A tyrosine between two cysteines, at the start of a helix, is the landmark of this site on mycoredoxin Mrx1, a protein from the Terrabacteria group. The binder is an antibody Fv, and a script chooses its mutations. All structures and changes in binding here come from computation, and none has been observed in an experiment.

Target sequence: MTNAALTMYTTSWCGYCFRLKTALKAQGIAYDEVDIEQDSAAADFVSSVNGGNRTVPTVKFADGSTMTNPSASEVKAKLTG

Starting antibody: VH: QVQLVQSGGGLVKPGGSLRLSCAASGFTFSDHEMSWIRQAPGKGLEWVSDINQDGSITEYADFVKGRLTISRDNVKNSMYLHMNSLRVEDTAVYYCARGSLYFEVWGQGTLVTVSA VL: EIVMTQSPGTLSLSPGETATLSCRASQMLIDGLVAWYQQRRGQAPRLLIYGASKRHTDTPDRFRGSGSGTDFILTISRLEPEDFAVYYCQYSLDIPLTFGQGTKLEIK

Co-folded model of the target and the binder:
Amino acid sequence: MTNAALTMYTTSWCGYCFRLKTALKAQGIAYDEVDIEQDSAAADFVSSVNGGNRTVPTVKFADGSTMTNPSASEVKAKLTG
Amino acid sequence: QVQLVQSGGGLVKPGGSLRLSCAASGFTFSDHEMSWIRQAPGKGLEWVSDINQDGSITEYADFVKGRLTISRDNVKNSMYLHMNSLRVEDTAVYYCARGSLYFEVWGQGTLVTVSA
Amino acid sequence: EIVMTQSPGTLSLSPGETATLSCRASQMLIDGLVAWYQQRRGQAPRLLIYGASKRHTDTPDRFRGSGSGTDFILTISRLEPEDFAVYYCQYSLDIPLTFGQGTKLEIK
Repeated sequence: MTNAALTMYTTSWCGYCFRLKTALKAQGIAYDEVDIEQDSAAADFVSSVNGGNRTVPTVKFADGSTMTNPSASEVKAKLTG
Repeated sequence: QVQLVQSGGGLVKPGGSLRLSCAASGFTFSDHEMSWIRQAPGKGLEWVSDINQDGSITEYADFVKGRLTISRDNVKNSMYLHMNSLRVEDTAVYYCARGSLYFEVWGQGTLVTVSA
Repeated sequence: EIVMTQSPGTLSLSPGETATLSCRASQMLIDGLVAWYQQRRGQAPRLLIYGASKRHTDTPDRFRGSGSGTDFILTISRLEPEDFAVYYCQYSLDIPLTFGQGTKLEIK
């Protein structure tokens, strides 16, 4: 099913993105991934929630809220609470 | 031309302090994660620390926690390594590098010597 | 903590020969995020290979990365004098980031 609880916005060279992806996979947390270097609408969205900056990782939850550069614990807390 | 130019090394006694500087040019500095990697004389490469694009998140190797602090100034296009409580085993060439996953651009290296 | 172990420690060859450098990770990797760096005497390292097999900008095509899982190889064909240097593998899965201890490729 493609309706994961969250979407992670990334780039291919982002070390903090990879660390978050690894931590989420270790906790069994599913996410859709969008590479903002290949998706200008996604890049615009990330910029809109980060004061004009294309800061990654940015995570978007099903309710439309976002977190910028969260820990896996912060993501898990949002999903469970 | 993409370039990282380092400064700030030298000789200090154990317990001393230094600040290493890394000045960037030829690219949009604030778009990039940055790292410090060191190399003791005759030894291999050792990751020290990295910092995200706006400086809000930093990571450190366990052997330097509490003693070394990474920071950046995106107005001056510069990254720093603030070194305190230095030990003889901190003697190394310190490299700044662009990236935190892969290190695509390297500075020329700055020697730090900690000796009584 | 992932340990990257390189072999051999030193490899003595002549120009024109082919070098094979090995890098082994201490555990099975989720993603093969291996890079190779060259460090010539007195110089900073430079990135040669990323993603296990992709050549970085200006890396000559005689440098080839391969491997997966826990075992990775750097192959250098038709060795040139400037290729005699120390080579490091690096893995970026988890903190702390780790490098192999290096393989010195020296002229015979």

Binder residues carry H: for the heavy chain or L: for the light chain, and are numbered sequentially along each. Target residues have no prefix. The tyrosine is Y16, which shares its helix with G15, F18 and R19, while W13, R54 to V56 and N69 to S71 lie in loops. Each design is compared with the baseline, the best design so far, beginning with the starting antibody.

## CDR-H3 and CDR-L1

Would a design with H:S100->H, H:L101->F and L:D31->N bind better or worse than the baseline? Neither: it is predicted to bind about the same, so the baseline stays. The histidine rests against Y16, giving up the serine's hydrogen bonds to G15 and R19. The phenylalanine keeps G15 and F18 but loses W13, and L:N31 makes no lasting contact. The antibody shifts, and H:E59 replaces H:D50 as the salt-bridge partner of R19, so gains and losses may cancel.

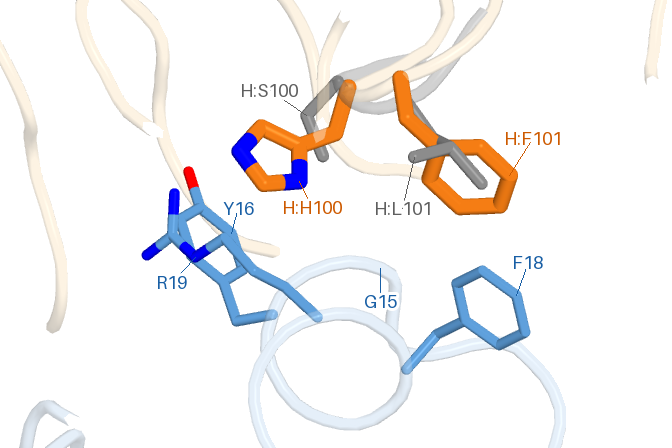
H:L101->F and H:S100->H near G15, Y16, F18 and R19, with the old binder laid onto the new pose, old side chains gray, new ones orange and target residues blue. Dashes in these pictures mark polar contacts in a single prediction; the description keeps to bonds found in a majority of the models.

## A proline and two positive charges

Do H:I51->P, H:E104->R and L:L93->K reduce binding? Yes, they are predicted to reduce it, and they are dropped. Position H:51 only grazes Y16 either way. H:R104 stays against W13 and adds a salt bridge to E37, but L:K93 keeps only F18 where the leucine also reached T22, and H:S100 loses its hydrogen bond to R19. No single mutation can be blamed.

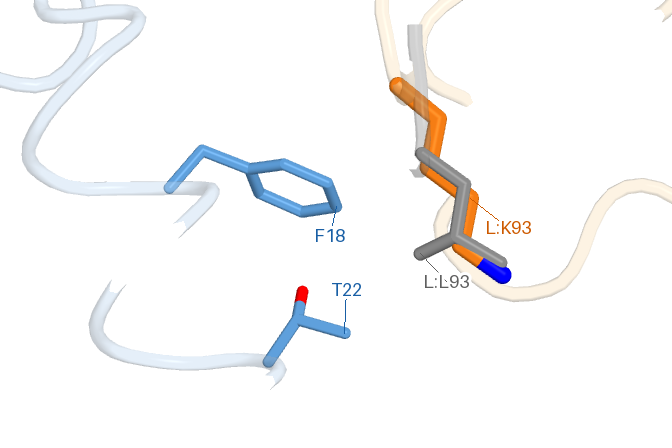
L:L93->K beside F18 and T22.

## Three hydrophobic side chains

What should H:E33->L, L:L33->W and L:S92->F do to binding? Probably nothing, by the prediction, and the baseline stands. In CDR-H1, the glutamate's hydrogen bonds to the backbone of G15 and Y16 give way to leucine contacts with G15, Y16 and R19. L:W33 meets T22 instead of F18, and L:F92 newly reaches R19. As the antibody repositions, W13 passes from H:L101 and H:Y102 to H:Q53, apparently an even trade overall.

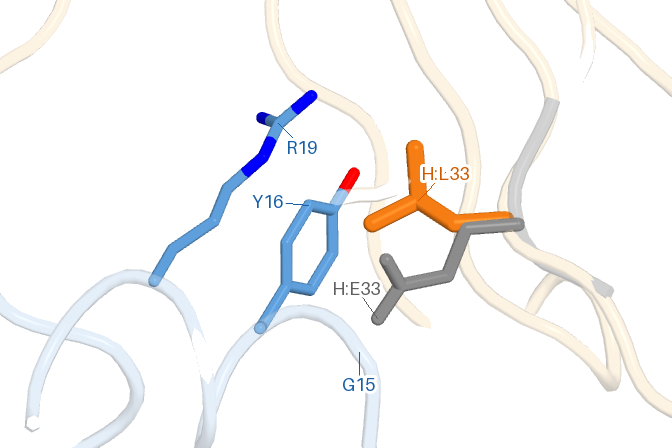
H:E33->L near G15, Y16 and R19, with the old binder laid onto the new pose.

## Leucine alone at H:33

What's the verdict on H:E33->L by itself? Unfavourable, with weaker predicted binding, so the glutamate stays. The variant cannot be placed reliably on the target. A carboxylate suits the exposed backbone NH groups at the start of a helix, here G15 and Y16, and leucine cannot accept their hydrogen bonds. The light-chain mutations in the previous design presumably made up for this loss.

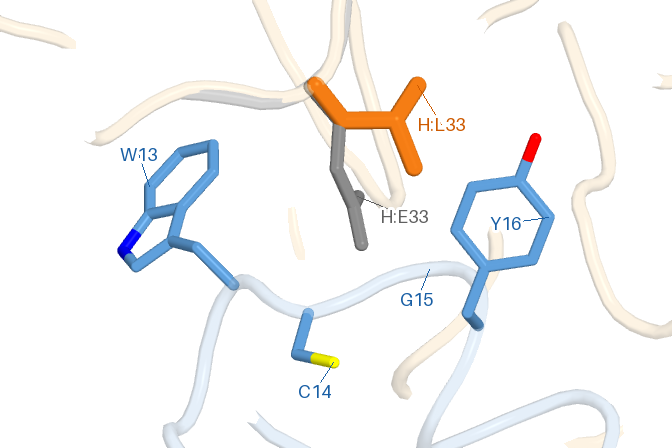
H:E33->L near W13, C14, G15 and Y16, with the variant laid onto the earlier design's pose.

## Reversing the charge at H:50

Is the H:D50->R design a poorer binder than the baseline? Yes, it is predicted to be poorer, and it is set aside. This CDR-H2 aspartate hydrogen-bonds to Y16 and forms a salt bridge with R19. Arginine merely leans on Y16 and brings a positive charge close to R19. H:E59 picks up the salt bridge, but that seems too little to offset the repulsion and lost bonds.

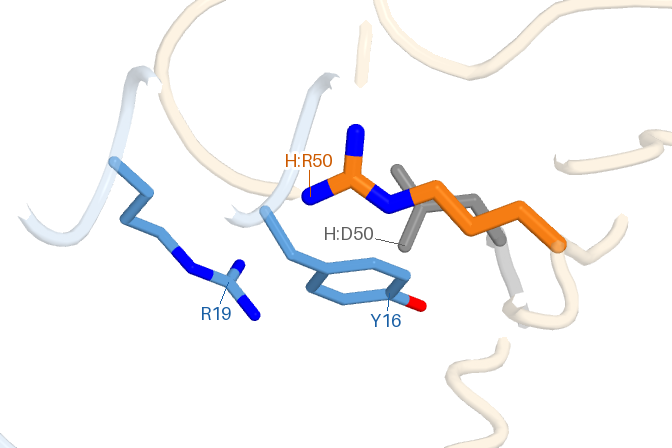
H:D50->R beside Y16 and R19.

## Three positions in CDR-H2

What verdict do H:N52->S, H:D54->N and H:T58->W earn? Favourable: predicted binding goes up, and this becomes the baseline. The smaller H:S52 still lies against Y16, and H:N54 hydrogen-bonds to N69, whereas the aspartate had no stable partner. Position H:58 only skims Y16 before and after. A backbone hydrogen bond to Y16 also moves from H:I57 to H:E59. The loop may fit better, though the credit belongs to the group.

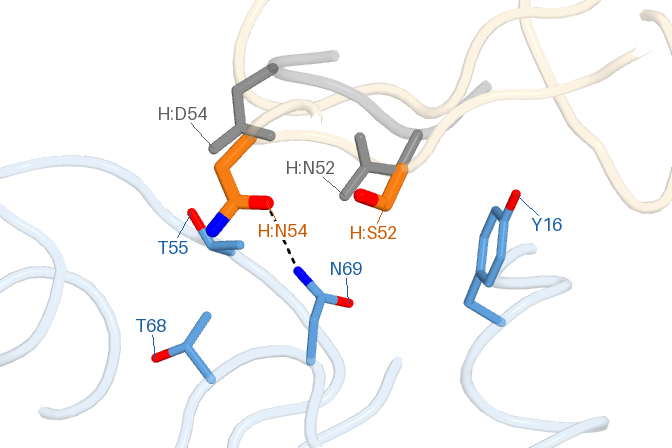
H:N52->S and H:D54->N near Y16, T55, T68 and N69.

## Phenylalanine at H:50

Would H:D50->F bind better or worse than the baseline? Far worse, the model predicts, so the aspartate is kept. No trustworthy bound arrangement emerges. Phenylalanine offers neither hydrogen bonds for Y16 nor a negative charge for R19, and its ring may crowd both.

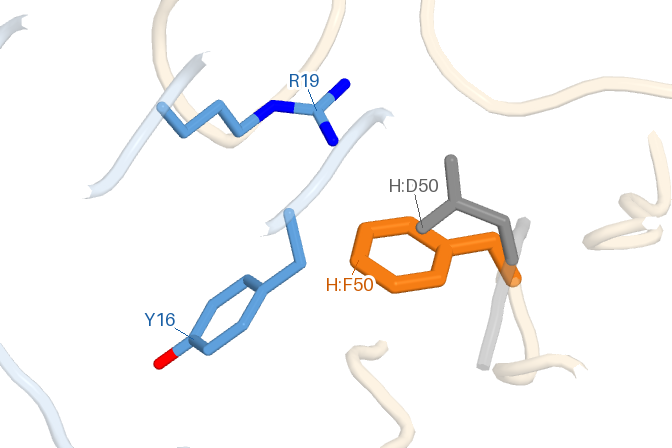
H:D50->F beside Y16 and R19.

## CDR-H2 and CDR-H3

Do H:Q53->L, H:S56->R and H:Y102->W reduce binding? Yes, predicted binding falls sharply, and none is retained. In the baseline, H:Q53 hydrogen-bonds to the backbone of R54 and V56 and rests on T55. Leucine keeps only the T55 contact. H:R56 loses the serine's faint touch on N69, and H:W102 loses the tyrosine's contact with W13. Any of these losses could contribute.

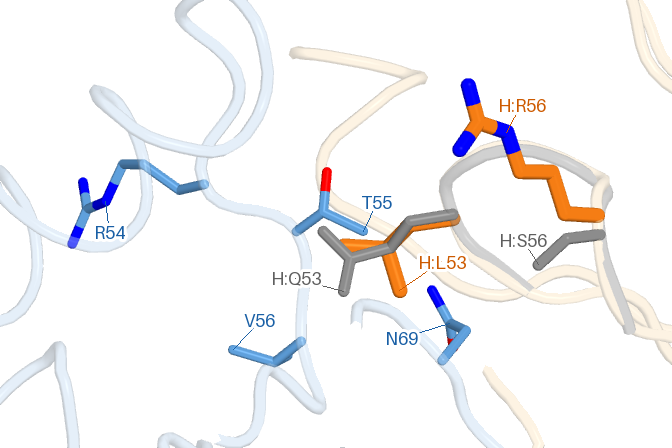
H:Q53->L and H:S56->R near R54, T55, V56 and N69.

## Tryptophan at H:59

What would you expect H:E59->W to do to binding? Probably weaken it greatly, according to the prediction, so it is discarded. Tryptophan lies against both Y16 and R19 but loses the glutamate's backbone hydrogen bond to Y16, while H:I51 and H:I57 gain such bonds. The contacts alone do not explain so large a drop. Removing a negative charge near R19 may be part of it.

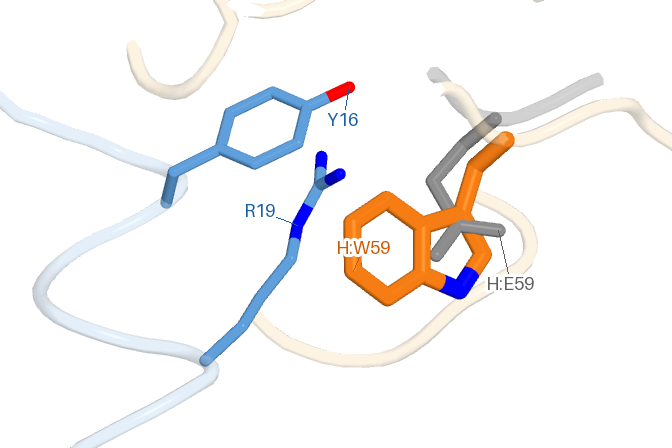
H:E59->W beside Y16 and R19.

## Serine at H:104

What's the verdict on H:E104->S? Favourable: computed binding improves, and the serine joins the baseline. The CDR-H3 glutamate lay against W13, while the serine has no consistent target contact in this model. The contacts therefore do not account for the gain. Perhaps a long, charged side chain is costly to hold beside the tryptophan ring.

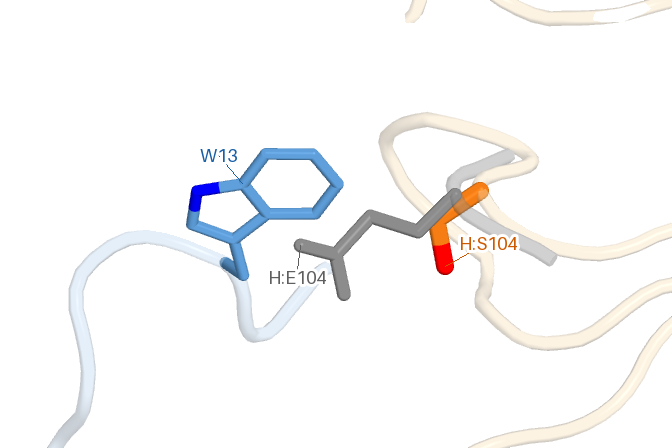
H:E104->S beside W13.

## Glycine at H:53

Is the H:Q53->G design a poorer binder than the baseline? Yes, a much poorer one in the prediction, and the glutamine stays. Glycine loses the hydrogen bonds to R54 and V56 and the contact with T55, and H:E59 loses its bond to Y16. H:D31 finds the R54 backbone, but this seems a poor substitute for the glutamine's hold on that loop.

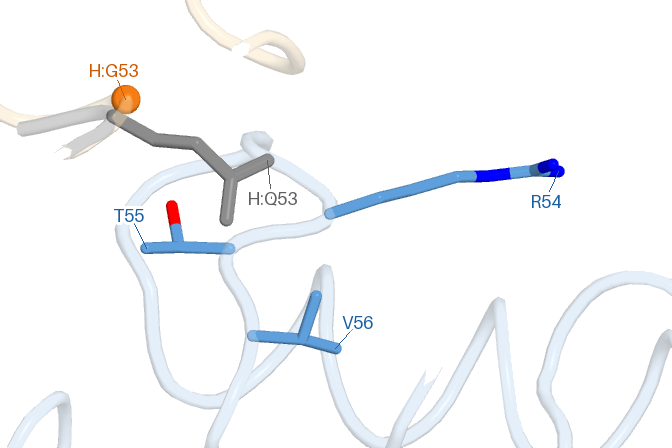
H:Q53->G near R54, T55 and V56.

## Around F18 and R19

What verdict would you give H:S100->Y, L:L33->T and L:L93->N? Very unfavourable: predicted binding goes far down, and the baseline is unchanged. The serine made a backbone hydrogen bond with R19, and both leucines lay against F18. The variant's position on the target is too uncertain to read new contacts. Polar replacements may cover F18 poorly, or the tyrosine may not fit, but these effects cannot be separated.

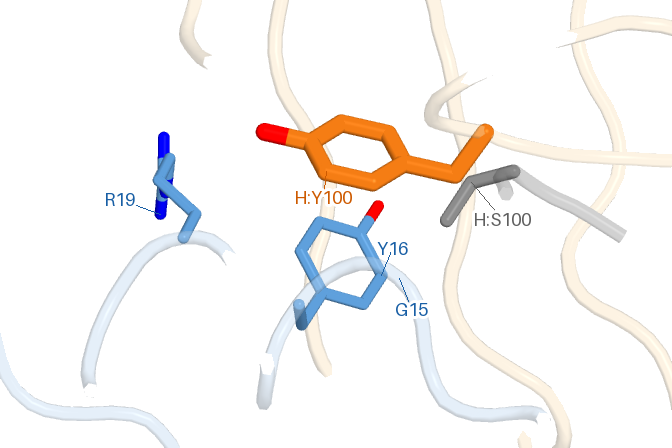
H:S100->Y near G15, Y16 and R19.

## Glutamate at H:52

Would H:S52->E bind better or worse than the baseline? It is predicted to bind much worse, so the serine remains. Glutamate keeps the contact with Y16 and adds hydrogen bonds to Y16 and N69. However, H:Q53 loses its bonds to R54 and V56, and H:E59 its bond to Y16. The longer, charged side chain appears to win its contacts at its neighbours' expense.

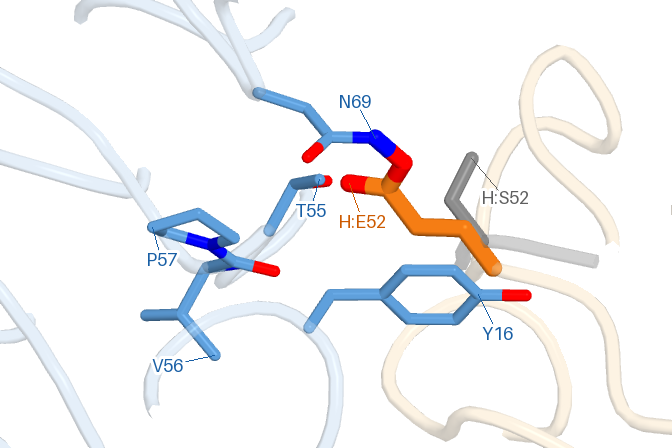
H:S52->E among Y16, T55, V56, P57 and N69.

## Tyrosine at H:50

Does H:D50->Y reduce binding? Yes, the predicted reduction is large, and the mutation is rejected. Tyrosine touches and hydrogen-bonds to R19, which also gains bonds from H:S100, L:S92 and L:L93. But the salt bridge and this position's hold on Y16 are gone, and H:S52, H:Q53 and H:E59 all lose contacts. As arginine and phenylalanine also suggest, the position seems to need a short acidic side chain.

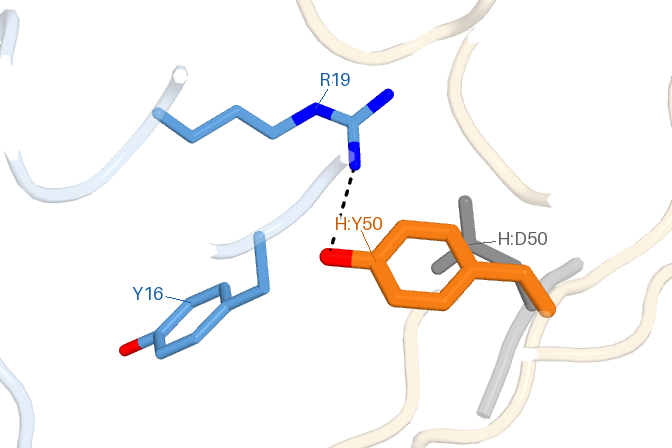
H:D50->Y beside Y16 and R19.

## Isoleucine at H:53

What is H:Q53->I expected to do to binding? Probably weaken it severely, so it is not carried forward. Isoleucine still meets T55 but cannot hydrogen-bond to the backbone of R54 and V56. A bond from H:N54 to N69 appears, without rescuing the design. Since both glycine and isoleucine fare badly, the glutamine's amide probably matters more than its bulk.

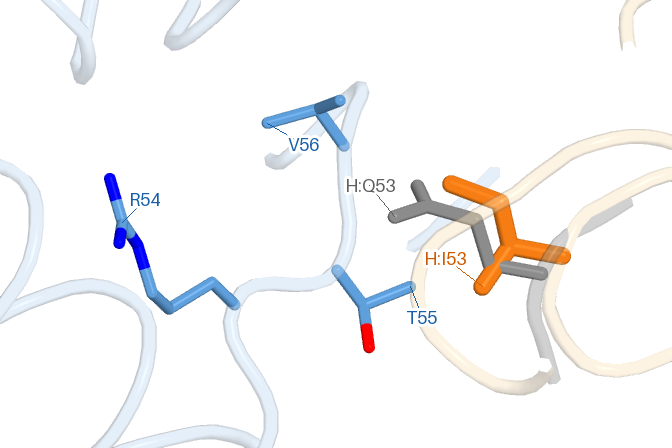
H:Q53->I near R54, T55 and V56.

## An amide and two arginines

What's the verdict on H:D50->N, H:Q53->R and H:L101->R? Strongly unfavourable, with far weaker predicted binding, and the baseline holds. The model settles on no dependable complex. The mutations remove the charge that pairs with R19, the amide that bonds to R54 and V56, and the leucine that covers W13, G15 and F18. Each is a plausible cause.

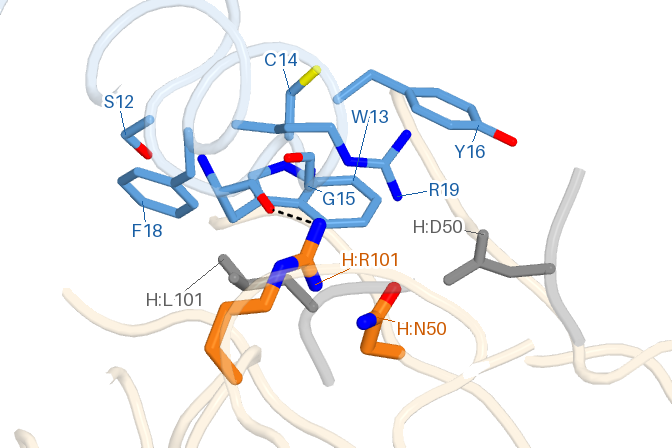
H:L101->R and H:D50->N near S12, W13, C14, G15, Y16, F18 and R19.

## Arginine at H:57

Is the H:I57->R design a poorer binder than the baseline? No, it is predicted to be a better one, and it becomes the baseline. Arginine keeps the isoleucine's contacts with Y16 and N69 and extends to S71. No salt bridge appears, so the benefit may come from a long side chain whose polar tip suits this polar loop.

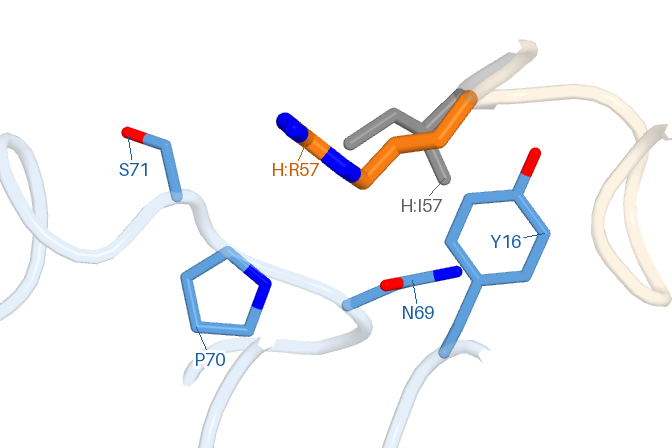
H:I57->R beside Y16, N69, P70 and S71.

## Threonine at H:58

What verdict does H:W58->T get? Neutral: predicted binding is flat, and the baseline keeps its tryptophan. Either residue only brushes Y16. Since restoring the original threonine has no clear cost, the earlier gain in CDR-H2 probably owes more to H:N52->S, H:D54->N or both.

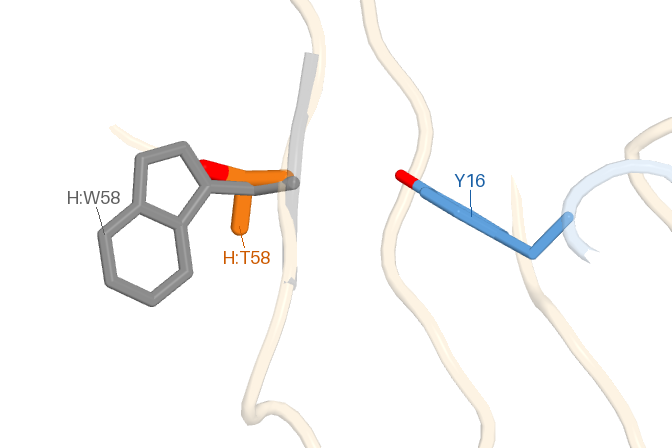
H:W58->T near Y16.

## The resulting antibody

The best design overall carries H:N52->S, H:D54->N, H:I57->R, H:T58->W and H:E104->S. It is predicted to bind far better than the starting antibody, and its interface is modelled with confidence. In this model the hydrogen bond to N69 comes from H:S52 rather than H:N54, and H:S104 does touch W13.

Final antibody: VH: QVQLVQSGGGLVKPGGSLRLSCAASGFTFSDHEMSWIRQAPGKGLEWVSDISQNGSRWEYADFVKGRLTISRDNVKNSMYLHMNSLRVEDTAVYYCARGSLYFSVWGQGTLVTVSA VL: EIVMTQSPGTLSLSPGETATLSCRASQMLIDGLVAWYQQRRGQAPRLLIYGASKRHTDTPDRFRGSGSGTDFILTISRLEPEDFAVYYCQYSLDIPLTFGQGTKLEIK

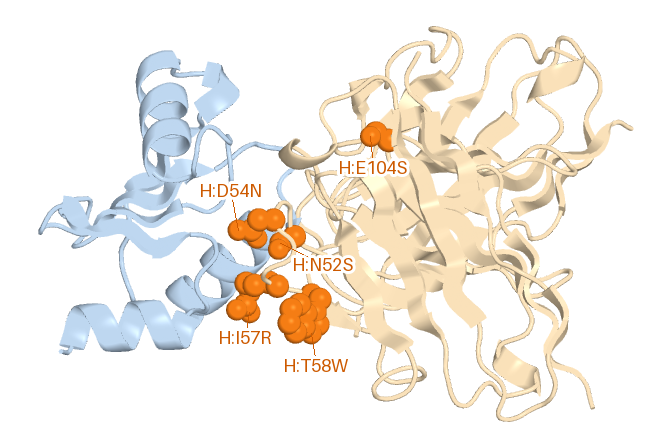
The whole final complex, with the target pale blue, the binder pale orange and the side chains that differ from the start as orange spheres.

## What Mrx1 wants from a binder

The predictions favor polar side chains matched closely to the helix around Y16 and the neighbouring loop. That means glutamate at H:33 for the G15 and Y16 backbone, aspartate at H:50 for Y16 and R19, glutamine at H:53 for the R54 and V56 backbone, and glutamate at H:59 beside Y16. They also favor serine over glutamate at H:52 and H:104, and arginine at H:57, reaching toward S71. Position H:58 accepts threonine or tryptophan.

Hydrophobic and aromatic residues complete the modelled interface: H:L101, H:Y102, L:L47 and L:Y50 around W13, L:L33 and L:L93 on F18, and L:I95 against R19. The case for these is less direct, since none was mutated alone.

The predictions argue against large or positive side chains at H:50, tryptophan at H:59, and losing the hydrogen-bonding groups at H:33 or H:53. They also warn against extra contacts that come at the cost of the existing hydrogen bonds to Y16, R54 and V56.